Designing a nanobody against a Bacillota DUF503 protein

A glutamate on a helix, negatively charged and close to an exposed strand, is the landmark of this site on a DUF503 domain-containing protein from Bacillota. The binder is a nanobody, with three variable loops (CDR1 to CDR3) on a framework. Every structure and binding outcome here is predicted by computation, and none is measured.

Target sequence: MKHRLGLLSLELHFPLAHSLKDKRAIVKSLIAKIRGRFNVSVAEVGHQEVWQRARIVIAVVSGNALEVEKTFAAITNFVESALAEGTILDATEELF

Starting nanobody: EVQLVESGGGLVQAGGSLRLSCVASGITFSPFAVAWYRQPPGNERDWVATIGRGKALYADSVKGRFTVSRDNAKNTLYLQMNSLEPEDTATYYCWDFSNKIWGQGTLVTVSS

Predicted structure:
């Protein structure tokens, strides 16, 4: 195998969100920031109808598993710092 | 055998302080987020505070009075509660989001 596909799944918590509209705005902004900073594909995939939760999945392709892992670590740290009133509840990584 | 055990609750006068502990056994606390919730008598369980990877978030009602912290070496979550008010009376629970497990609760009663 001369390439690796990585998926990073982040479970997010927004305990101070006051509406579904507020949560959706936070998630859309976060996704845009991730896309602007990293060469990845990202989508919201869970909890779309829940005010205080979101699940996003990030996909990256590299010729190197270590580069995938470094990219996922950087994204995880970026997400935690970029969320003013939210945090990561869980993170899982898959390599193919 | 897997459990979270809260302690440190009790009766305290308004304006006083308490420090709650939650010890995980049979399991290690998630490296991501763990939280405190509370259930006032006759009410729903409410979020109090979450500590993640170097970040703490607080409900507006406790901000500035409560401090959440963790000691990963002791597998323990803490809640320092200062300037307690009668409205803080509740059973306090710890929660691990990744492992999806609640503690048994510790009762805090704040009297006037």
């Amino acid at each position: 195998m001369k390439h690796r596909l990585g998926l990073l799944s982040l479970e997010l918590h927004f305990p101070l969100a006051h509406s579904l509209k507020d949560k959706r705005a936070i998630v859309k902004s976060l996704i845009a920031k991730i896309r602007g900073r990293f060469n990845v594909s990202v989508a919201e995939v869970g909890h779309q109808e829940v005010w205080q939760r979101a699940r996003i999945v990030i996909a990256v392709v590299s010729g190197n598993a270590l580069e995938v892992e470094k990219t996922f670590a950087a994204i995880t740290n970026f997400v935690e710092s970029a969320l003013a009133e939210g945090t990561i509840l869980d993170a899982t990584e898959e390599l193919f | 055998e897997v459990q979270l055990v809260e302690s440190g609750g009790g009766l305290v006068q308004a304006g006083g302080s308490l420090r709650l502990s939650c010890v995980a056994s049979g399991i290690t606390f998630s490296p991501f987020a763990v939280a405190w919730y509370r259930q006032p008598p006759g009410n729903e369980r409410d979020w109090v505070a979450t500590i993640g990877r170097g970040k703490a978030l607080y409900a507006d009602s406790v901000k500035g009075r409560f401090t959440v912290s963790r000691d990963n070496a002791k597998n323990t979550l803490y809640l320092q509660m200062n300037s307690l008010e009668p409205e803080d009376t509740a059973t306090y629970y710890c929660w691990d989001f990744s492992n999806k497990i609640w503690g048994q609760g510790t009762l805090v009663t704040v009297s006037s």

Numbering runs sequentially along each chain, without an antibody numbering scheme. Residues belong to the binder unless marked as the target's. Each candidate is made from the best design so far and compared with it.

1. Q: Ala33 in CDR1 rests against target Leu89. Would Ala33 to Gly be expected to raise or lower binding? A: Lower it sharply, most likely. No reliable pose emerges. Glycine removes the side chain and frees the backbone, which may unsettle the loop.

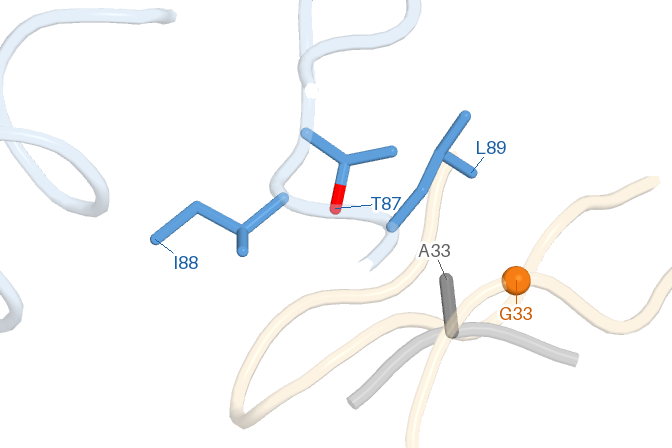
Ala33 to Gly near target Thr87, Ile88 and Leu89, with the old side chain gray, the new one orange and target residues blue. Throughout, dashed lines are the polar contacts of just the one model drawn; the text follows the consensus of the predictions, so the two can differ.

2. Q: Phe32 lies along target Ile88 to Ala91, Ala33 meets target Leu89, and Gly52 grazes target Thr87. Lys55 forms a salt bridge with target Glu80 and hydrogen-bonds to the target backbone at Glu80, Leu83 and Gly86. What is the predicted impact of Phe32 to Tyr, Ala33 to Ile, Gly52 to Tyr and Lys55 to Arg? A: Strongly negative, with no dependable placement. Every replacement adds bulk, so crowding is plausible.

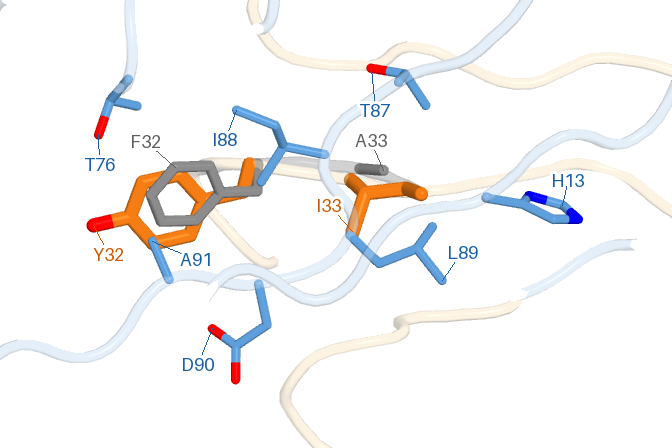
Phe32 to Tyr and Ala33 to Ile beside target His13 and Thr87 to Ala91.

3. Q: Arg53 in CDR2 hydrogen-bonds to target Asn77, while Val34, Gly54 and Asn99 make no lasting contact. Should I expect Val34 to Leu, Arg53 to Leu, Gly54 to Lys and Asn99 to Asp to boost binding? A: Yes, a boost is likely, and all four are carried forward. Leu53 and Lys54 both pack and form backbone hydrogen bonds with target Glu80, and Lys54 also bonds to target Ser81. Lys55 loses its packing on that glutamate, and Ser98 its bond to the target's Leu89 backbone. A closer fit to the helix may explain the gain, though no replacement is isolated.

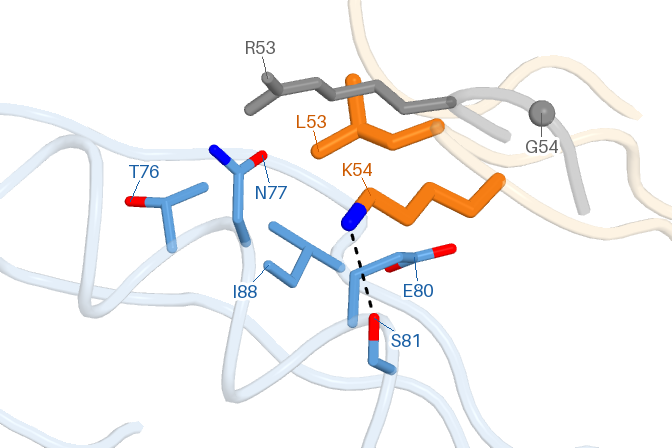
Arg53 to Leu and Gly54 to Lys near target Asn77, Glu80 and Ser81.

4. Q: Leu53 sits against target Glu80, and Tyr58 brushes target Leu16. Would Leu53 to Ser with Tyr58 to Leu be expected to raise or lower binding? A: Lower it, most likely. Leu58 still brushes target Leu16, but Ser53 hardly reaches the glutamate. Lys54 trades its backbone bond there for a bond to target Asn77, and Lys55 loses its salt bridge, suggesting a looser hold on the helix.

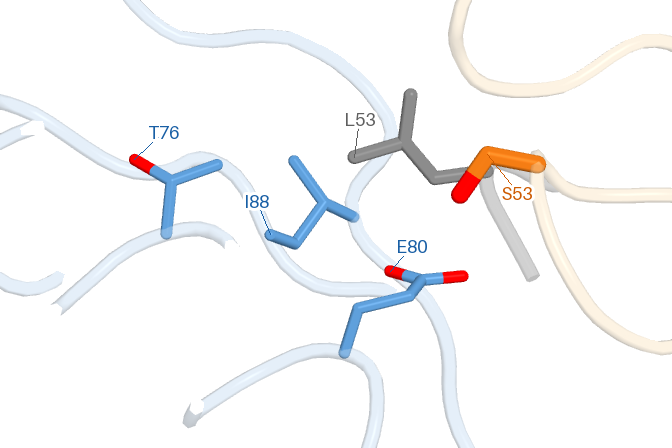
Leu53 to Ser near target Thr76, Glu80 and Ile88.

5. Q: Ser30 in CDR1 only skims target Leu89. How would you describe the impact of Ser30 to Gly on binding? A: Negative, most likely. Gly30 makes no steady contact. So small a loss explains little, though added loop flexibility could contribute.

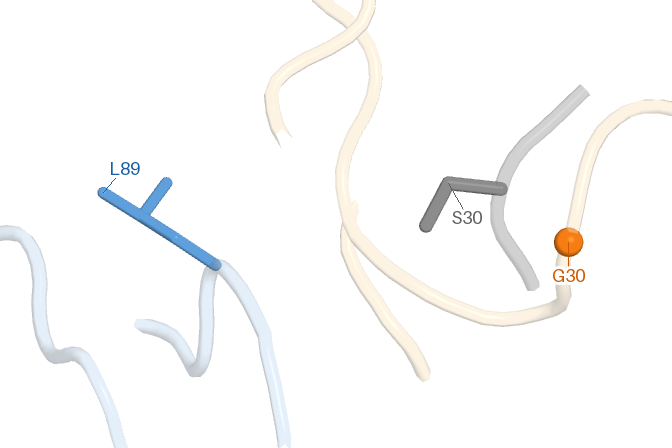
Ser30 to Gly near target Leu89.

6. Q: Phe32 covers the target strand and Lys55 binds around target Glu80. Leu57 packs on target Pro15 and Glu85 to Thr87, and Phe97 in CDR3 on target His13 and Leu89. Should I expect Phe32 to Tyr, Lys55 to Glu, Leu57 to Ile and Phe97 to Ser to boost binding? A: No, expect a steep decline. The complex cannot be modelled with confidence. Glu55 could repel the target glutamate, and Ser97 gives up an aromatic packing surface.

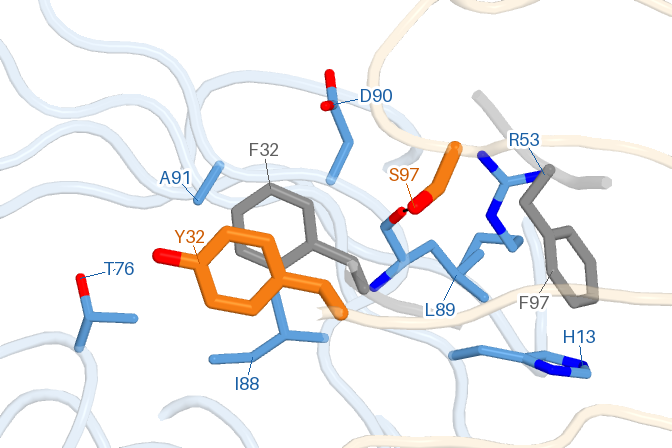
Phe32 to Tyr and Phe97 to Ser near target His13, Arg53 and Ile88 to Ala91.

7. Q: Phe32 rests on the target strand, Thr50 grazes target His13 and Thr87, Leu57 covers target Pro15, and Ser98 hydrogen-bonds to target Asp90. Would Phe32 to Tyr, Thr50 to Ala, Leu57 to Asp and Ser98 to Pro be expected to raise or lower binding? A: Lower it greatly, most likely, leaving the pose uncertain. Aspartate brings charge to a nonpolar contact and proline cannot donate a hydrogen bond, but the blame cannot be divided.

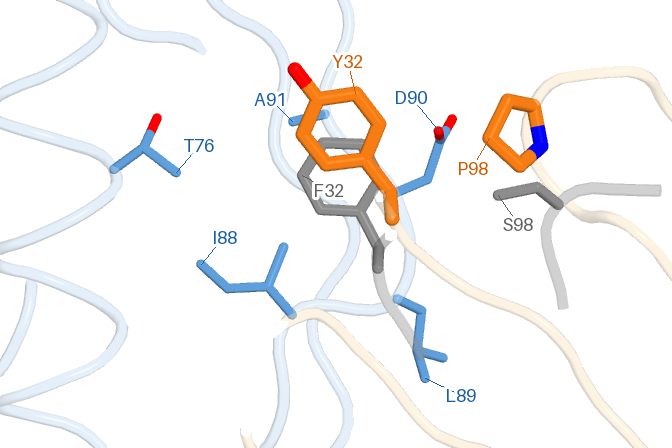
Phe32 to Tyr and Ser98 to Pro beside target Ile88 to Ala91.

8. Q: Ala33 touches target Leu89, Gly52 skims target Glu80 and Thr87, Leu53 packs on that glutamate, and Ser98 bonds to target Asp90. What is the predicted impact of Ala33 to Ser, Gly52 to Arg, Leu53 to Ile and Ser98 to Glu? A: Severely negative, with no convincing complex. Arginine may not fit where glycine sat, and Glu98 could repel the target aspartate.

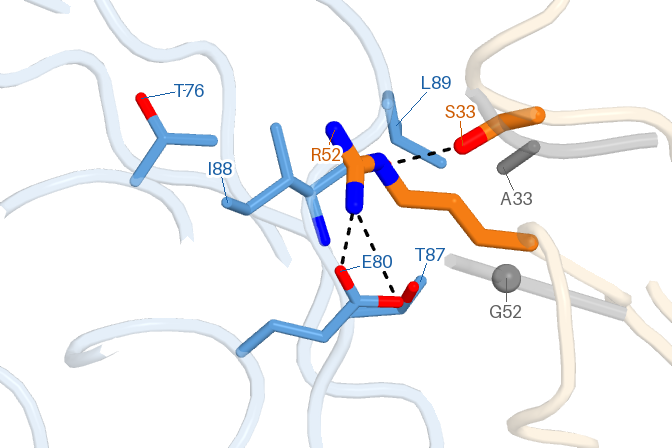
Gly52 to Arg and Ala33 to Ser near target Glu80 and Thr87 to Leu89.

9. Q: Leu53 packs against the acidic target Glu80. Should I expect Leu53 to Lys to boost binding? A: No, expect a decline. Despite its opposite charge, Lys53 scarcely meets the glutamate. Lys55 gains packing there, while Lys54 swaps its backbone bond for a bond to target Asn77. Nonpolar fit seems to matter more than charge at position 53.

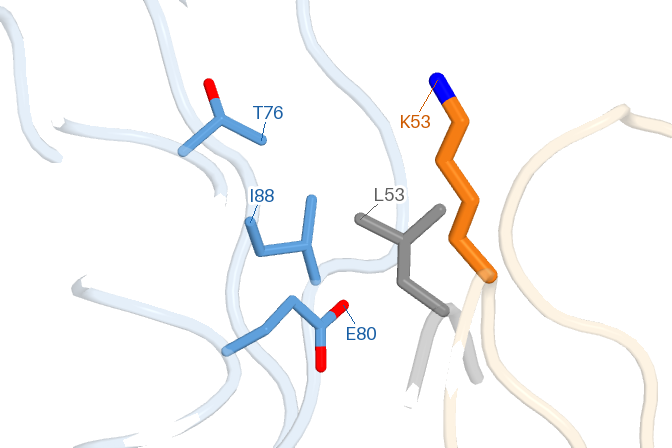
Leu53 to Lys near target Thr76, Glu80 and Ile88.

10. Q: Phe32 lies on the target strand, while Leu53, Lys54 and Lys55 gather around target Glu80. Would Phe32 to Lys, Leu53 to Ile, Lys54 to Arg and Lys55 to Tyr be expected to raise or lower binding? A: Lower it by a wide margin, most likely. The binder finds no trustworthy position. One possible cause is that tyrosine cannot reproduce lysine's charged hydrogen bonding at position 55.

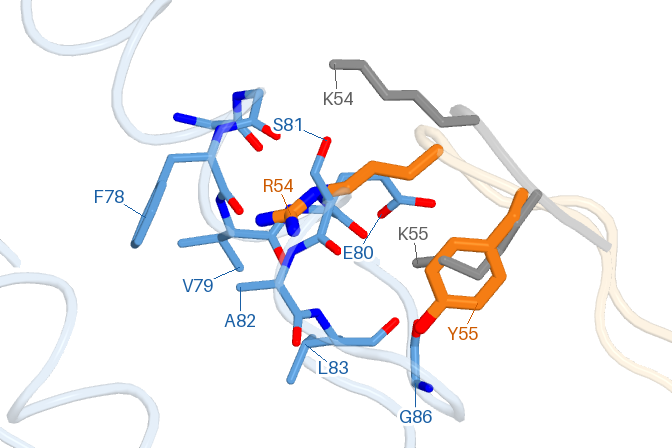
Lys55 to Tyr and Lys54 to Arg beside target Thr76 to Leu83 and Gly86.

11. Q: Leu53 has both packing and a backbone hydrogen bond with target Glu80. How would you describe the impact of Leu53 to Ser alone? A: Negative, most likely. Ser53 just grazes target Glu80 and Thr87, and the Lys54 backbone bond and Lys55 salt bridge disappear. Leucine's bulk probably helps position its neighbours.

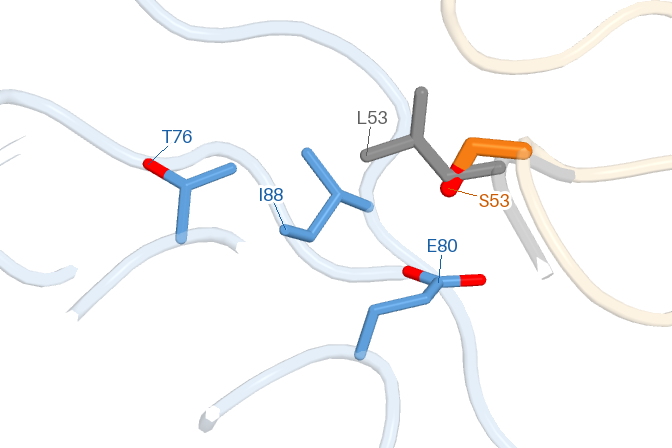
Leu53 to Ser near target Thr76, Glu80 and Ile88.

12. Q: Ala33 packs its methyl group on target Leu89. Should I expect Ala33 to Ser alone to boost binding? A: Yes, a boost is likely, and Ser33 is kept. It makes only light contact with target Leu89, and Phe32 stops packing on target Ile88 to Asp90. However, Thr50 now packs on and hydrogen-bonds to target His13, and Leu53 pairs backbone to backbone with target Ile88. The benefit appears indirect, arising from a shift in how the binder sits.

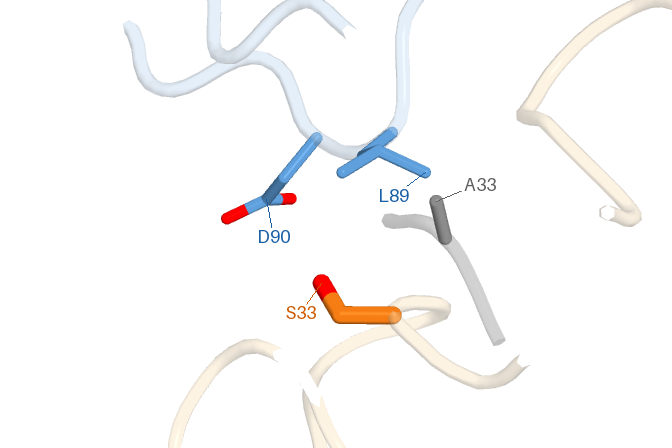
Ala33 to Ser near target Leu89 and Asp90.

13. Q: Leu53 now bonds to the target's Ile88 backbone and packs on target Ile88, Asp90 and Ala91. Would Leu53 to Ser be expected to raise or lower binding in this setting? A: Lower it, most likely. Ser53 keeps the backbone pairing and adds a hydrogen bond to target Glu80, but that apparently cannot repay the lost packing.

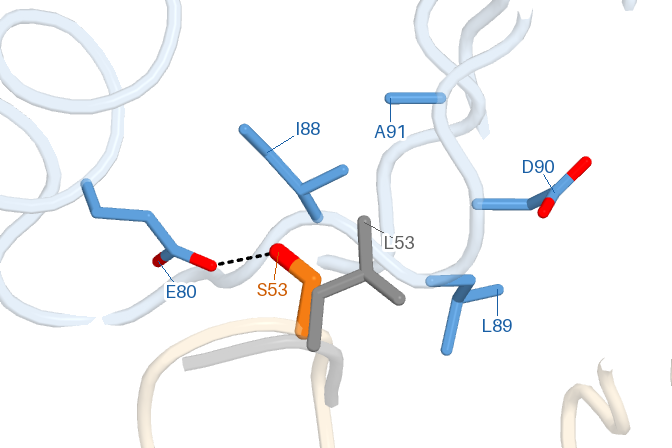
Leu53 to Ser near target Glu80 and Ile88 to Ala91.

14. Q: Ser33 skims target Leu89, while Lys54 bonds to target Asn77 and packs on target Glu80. What is the predicted impact of Ser33 to Ala with Lys54 to Ile? A: Negative. Ile54 packs on target Glu80 and Ser81. Ala33 and Phe32 settle back onto the strand, while Thr50 loses target His13 and Leu53 its backbone pairing. This looks like a reversal of the Ser33 shift, so isoleucine may not be at fault.

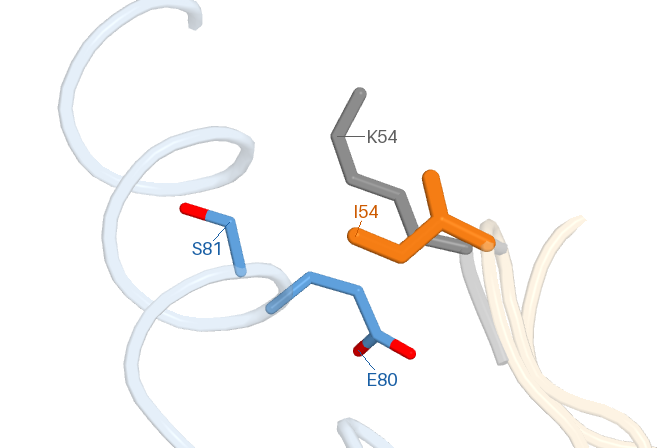
Lys54 to Ile beside target Glu80 and Ser81.

15. Q: Gly52 in CDR2 lightly touches target Thr87 and Ile88. Should I expect Gly52 to Pro to boost binding? A: No, expect a large decline, with no reliable docking. Proline adds bulk and restricts the backbone right beside the Leu53 pairing, where the loop probably needs glycine's small size or freedom.

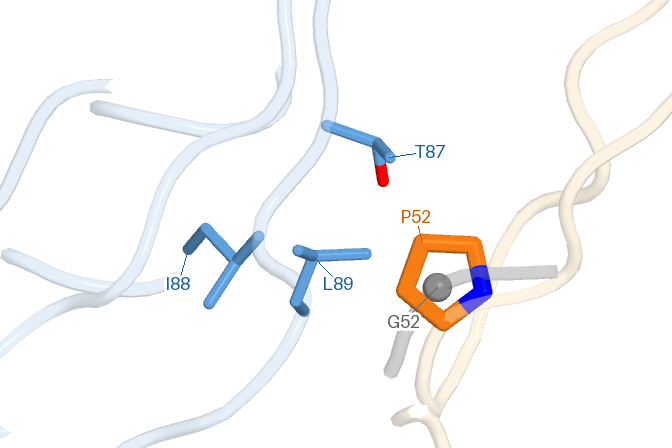
Gly52 to Pro near target Thr87, Ile88 and Leu89.

16. Q: Phe29 and Asp99 have no lasting contact, Ser33 grazes target Leu89, and Lys54 meets target Asn77 and Glu80. Would Phe29 to Leu, Ser33 to Ala, Lys54 to Ile and Asp99 to Arg be expected to raise or lower binding? A: Lower it, most likely. Leu29 and Arg99 stay clear of the target, and Ile54 packs on the glutamate. Ala33 and Phe32 return to the strand as the Thr50 contacts and Leu53 pairing vanish, again pointing to position 33.

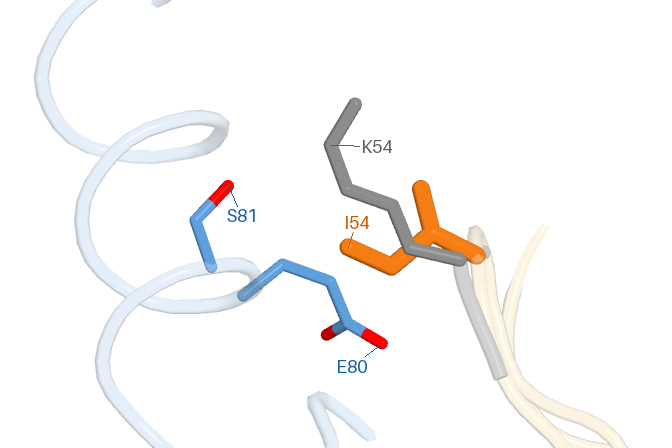
Lys54 to Ile near target Glu80 and Ser81.

17. Q: Thr50 packs on and hydrogen-bonds to target His13, and Leu57 rests on target Pro15, Gly86 and Thr87. How would you describe the impact of Thr50 to Val with Leu57 to Tyr? A: Very negative, most likely, and no clear pose survives. Valine resembles threonine in shape but lacks its hydroxyl, and tyrosine may be too large for leucine's space.

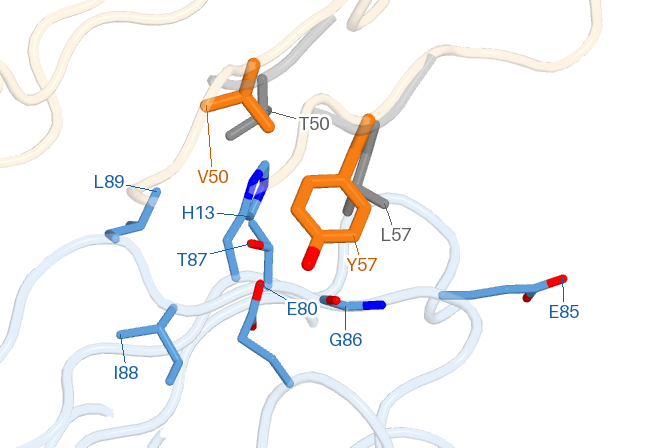
Leu57 to Tyr and Thr50 to Val near target His13 and Glu85 to Leu89.

18. Q: Pro31 makes no steady contact, while Lys54 bonds to target Asn77 and packs on target Glu80. Should I expect Pro31 to Arg with Lys54 to Leu to boost binding? A: Yes, a boost is likely, and both are carried forward. Leu54 spreads across target Thr76, Asn77 and Glu80, although Leu53 lets go of target Asp90 and Ala91. Broader packing on the helix is a plausible cause. Arg31 stays off the target but could contribute indirectly.

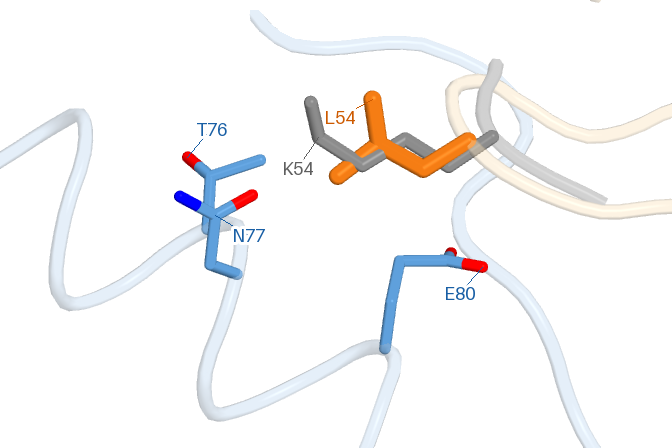
Lys54 to Leu beside target Thr76, Asn77 and Glu80.

19. Q: Phe32 and Ile51 brush target Leu89, Thr50 holds target His13, and Phe97 packs on target His13, Arg53 and Leu89. Would Phe32 to Leu, Thr50 to Gln, Ile51 to Leu and Phe97 to His be expected to raise or lower binding? A: Lower it markedly, most likely. Leu32 and Leu51 make no steady contact, Gln50 packs on target Leu89 instead of the histidine, and His97 misses target Arg53. Lys55 gains a backbone bond with target Glu80, which seems not to offset the weaker hold around target His13.

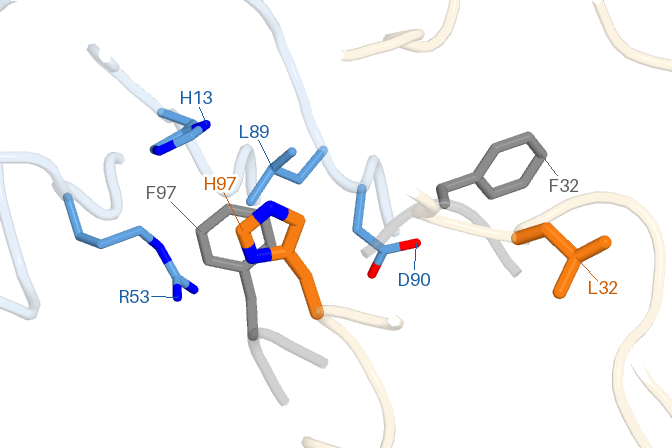
Phe97 to His and Phe32 to Leu near target His13, Arg53, Leu89 and Asp90.

The best design overall is candidate 18, with a confidently modelled interface and predicted binding far better than the starting design's. It carries Pro31 to Arg, Ala33 to Ser, Val34 to Leu, Arg53 to Leu, Gly54 to Leu and Asn99 to Asp.

Final nanobody: EVQLVESGGGLVQAGGSLRLSCVASGITFSRFSLAWYRQPPGNERDWVATIGLLKALYADSVKGRFTVSRDNAKNTLYLQMNSLEPEDTATYYCWDFSDKIWGQGTLVTVSS

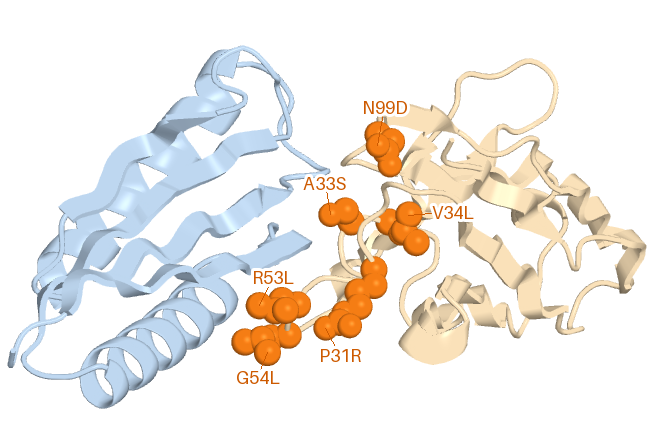
The final complex, with the target pale blue, the binder pale orange and side chains that differ from the start as orange spheres.

For this target, the predictions favor an interface centred on CDR2. Leucine at 53 packs on target Ile88 while their backbones pair, and leucine at 54 covers the helix at target Thr76, Asn77 and Glu80. Lysine at 55 donates hydrogen bonds to the target backbone at Glu80, Leu83 and Gly86, and threonine at 50 offers a small polar partner to target His13.

Nonpolar side chains complete the modelled interface: framework Trp47 on target Pro15 and Leu16, Leu57 on target Pro15, Gly86 and Thr87, and Phe97 on target His13, Arg53 and Leu89. Serine at 33 seems to help the binder settle into this arrangement, and glycine is the safest choice at 52.

The predictions argue against glycine at 30 or 33, proline at 52, and serine or lysine at 53. Replacements at 32, 50, 55, 57 and 97 appear only in combinations, all predicted to bind far worse, so those positions call for caution even though their individual needs are less certain.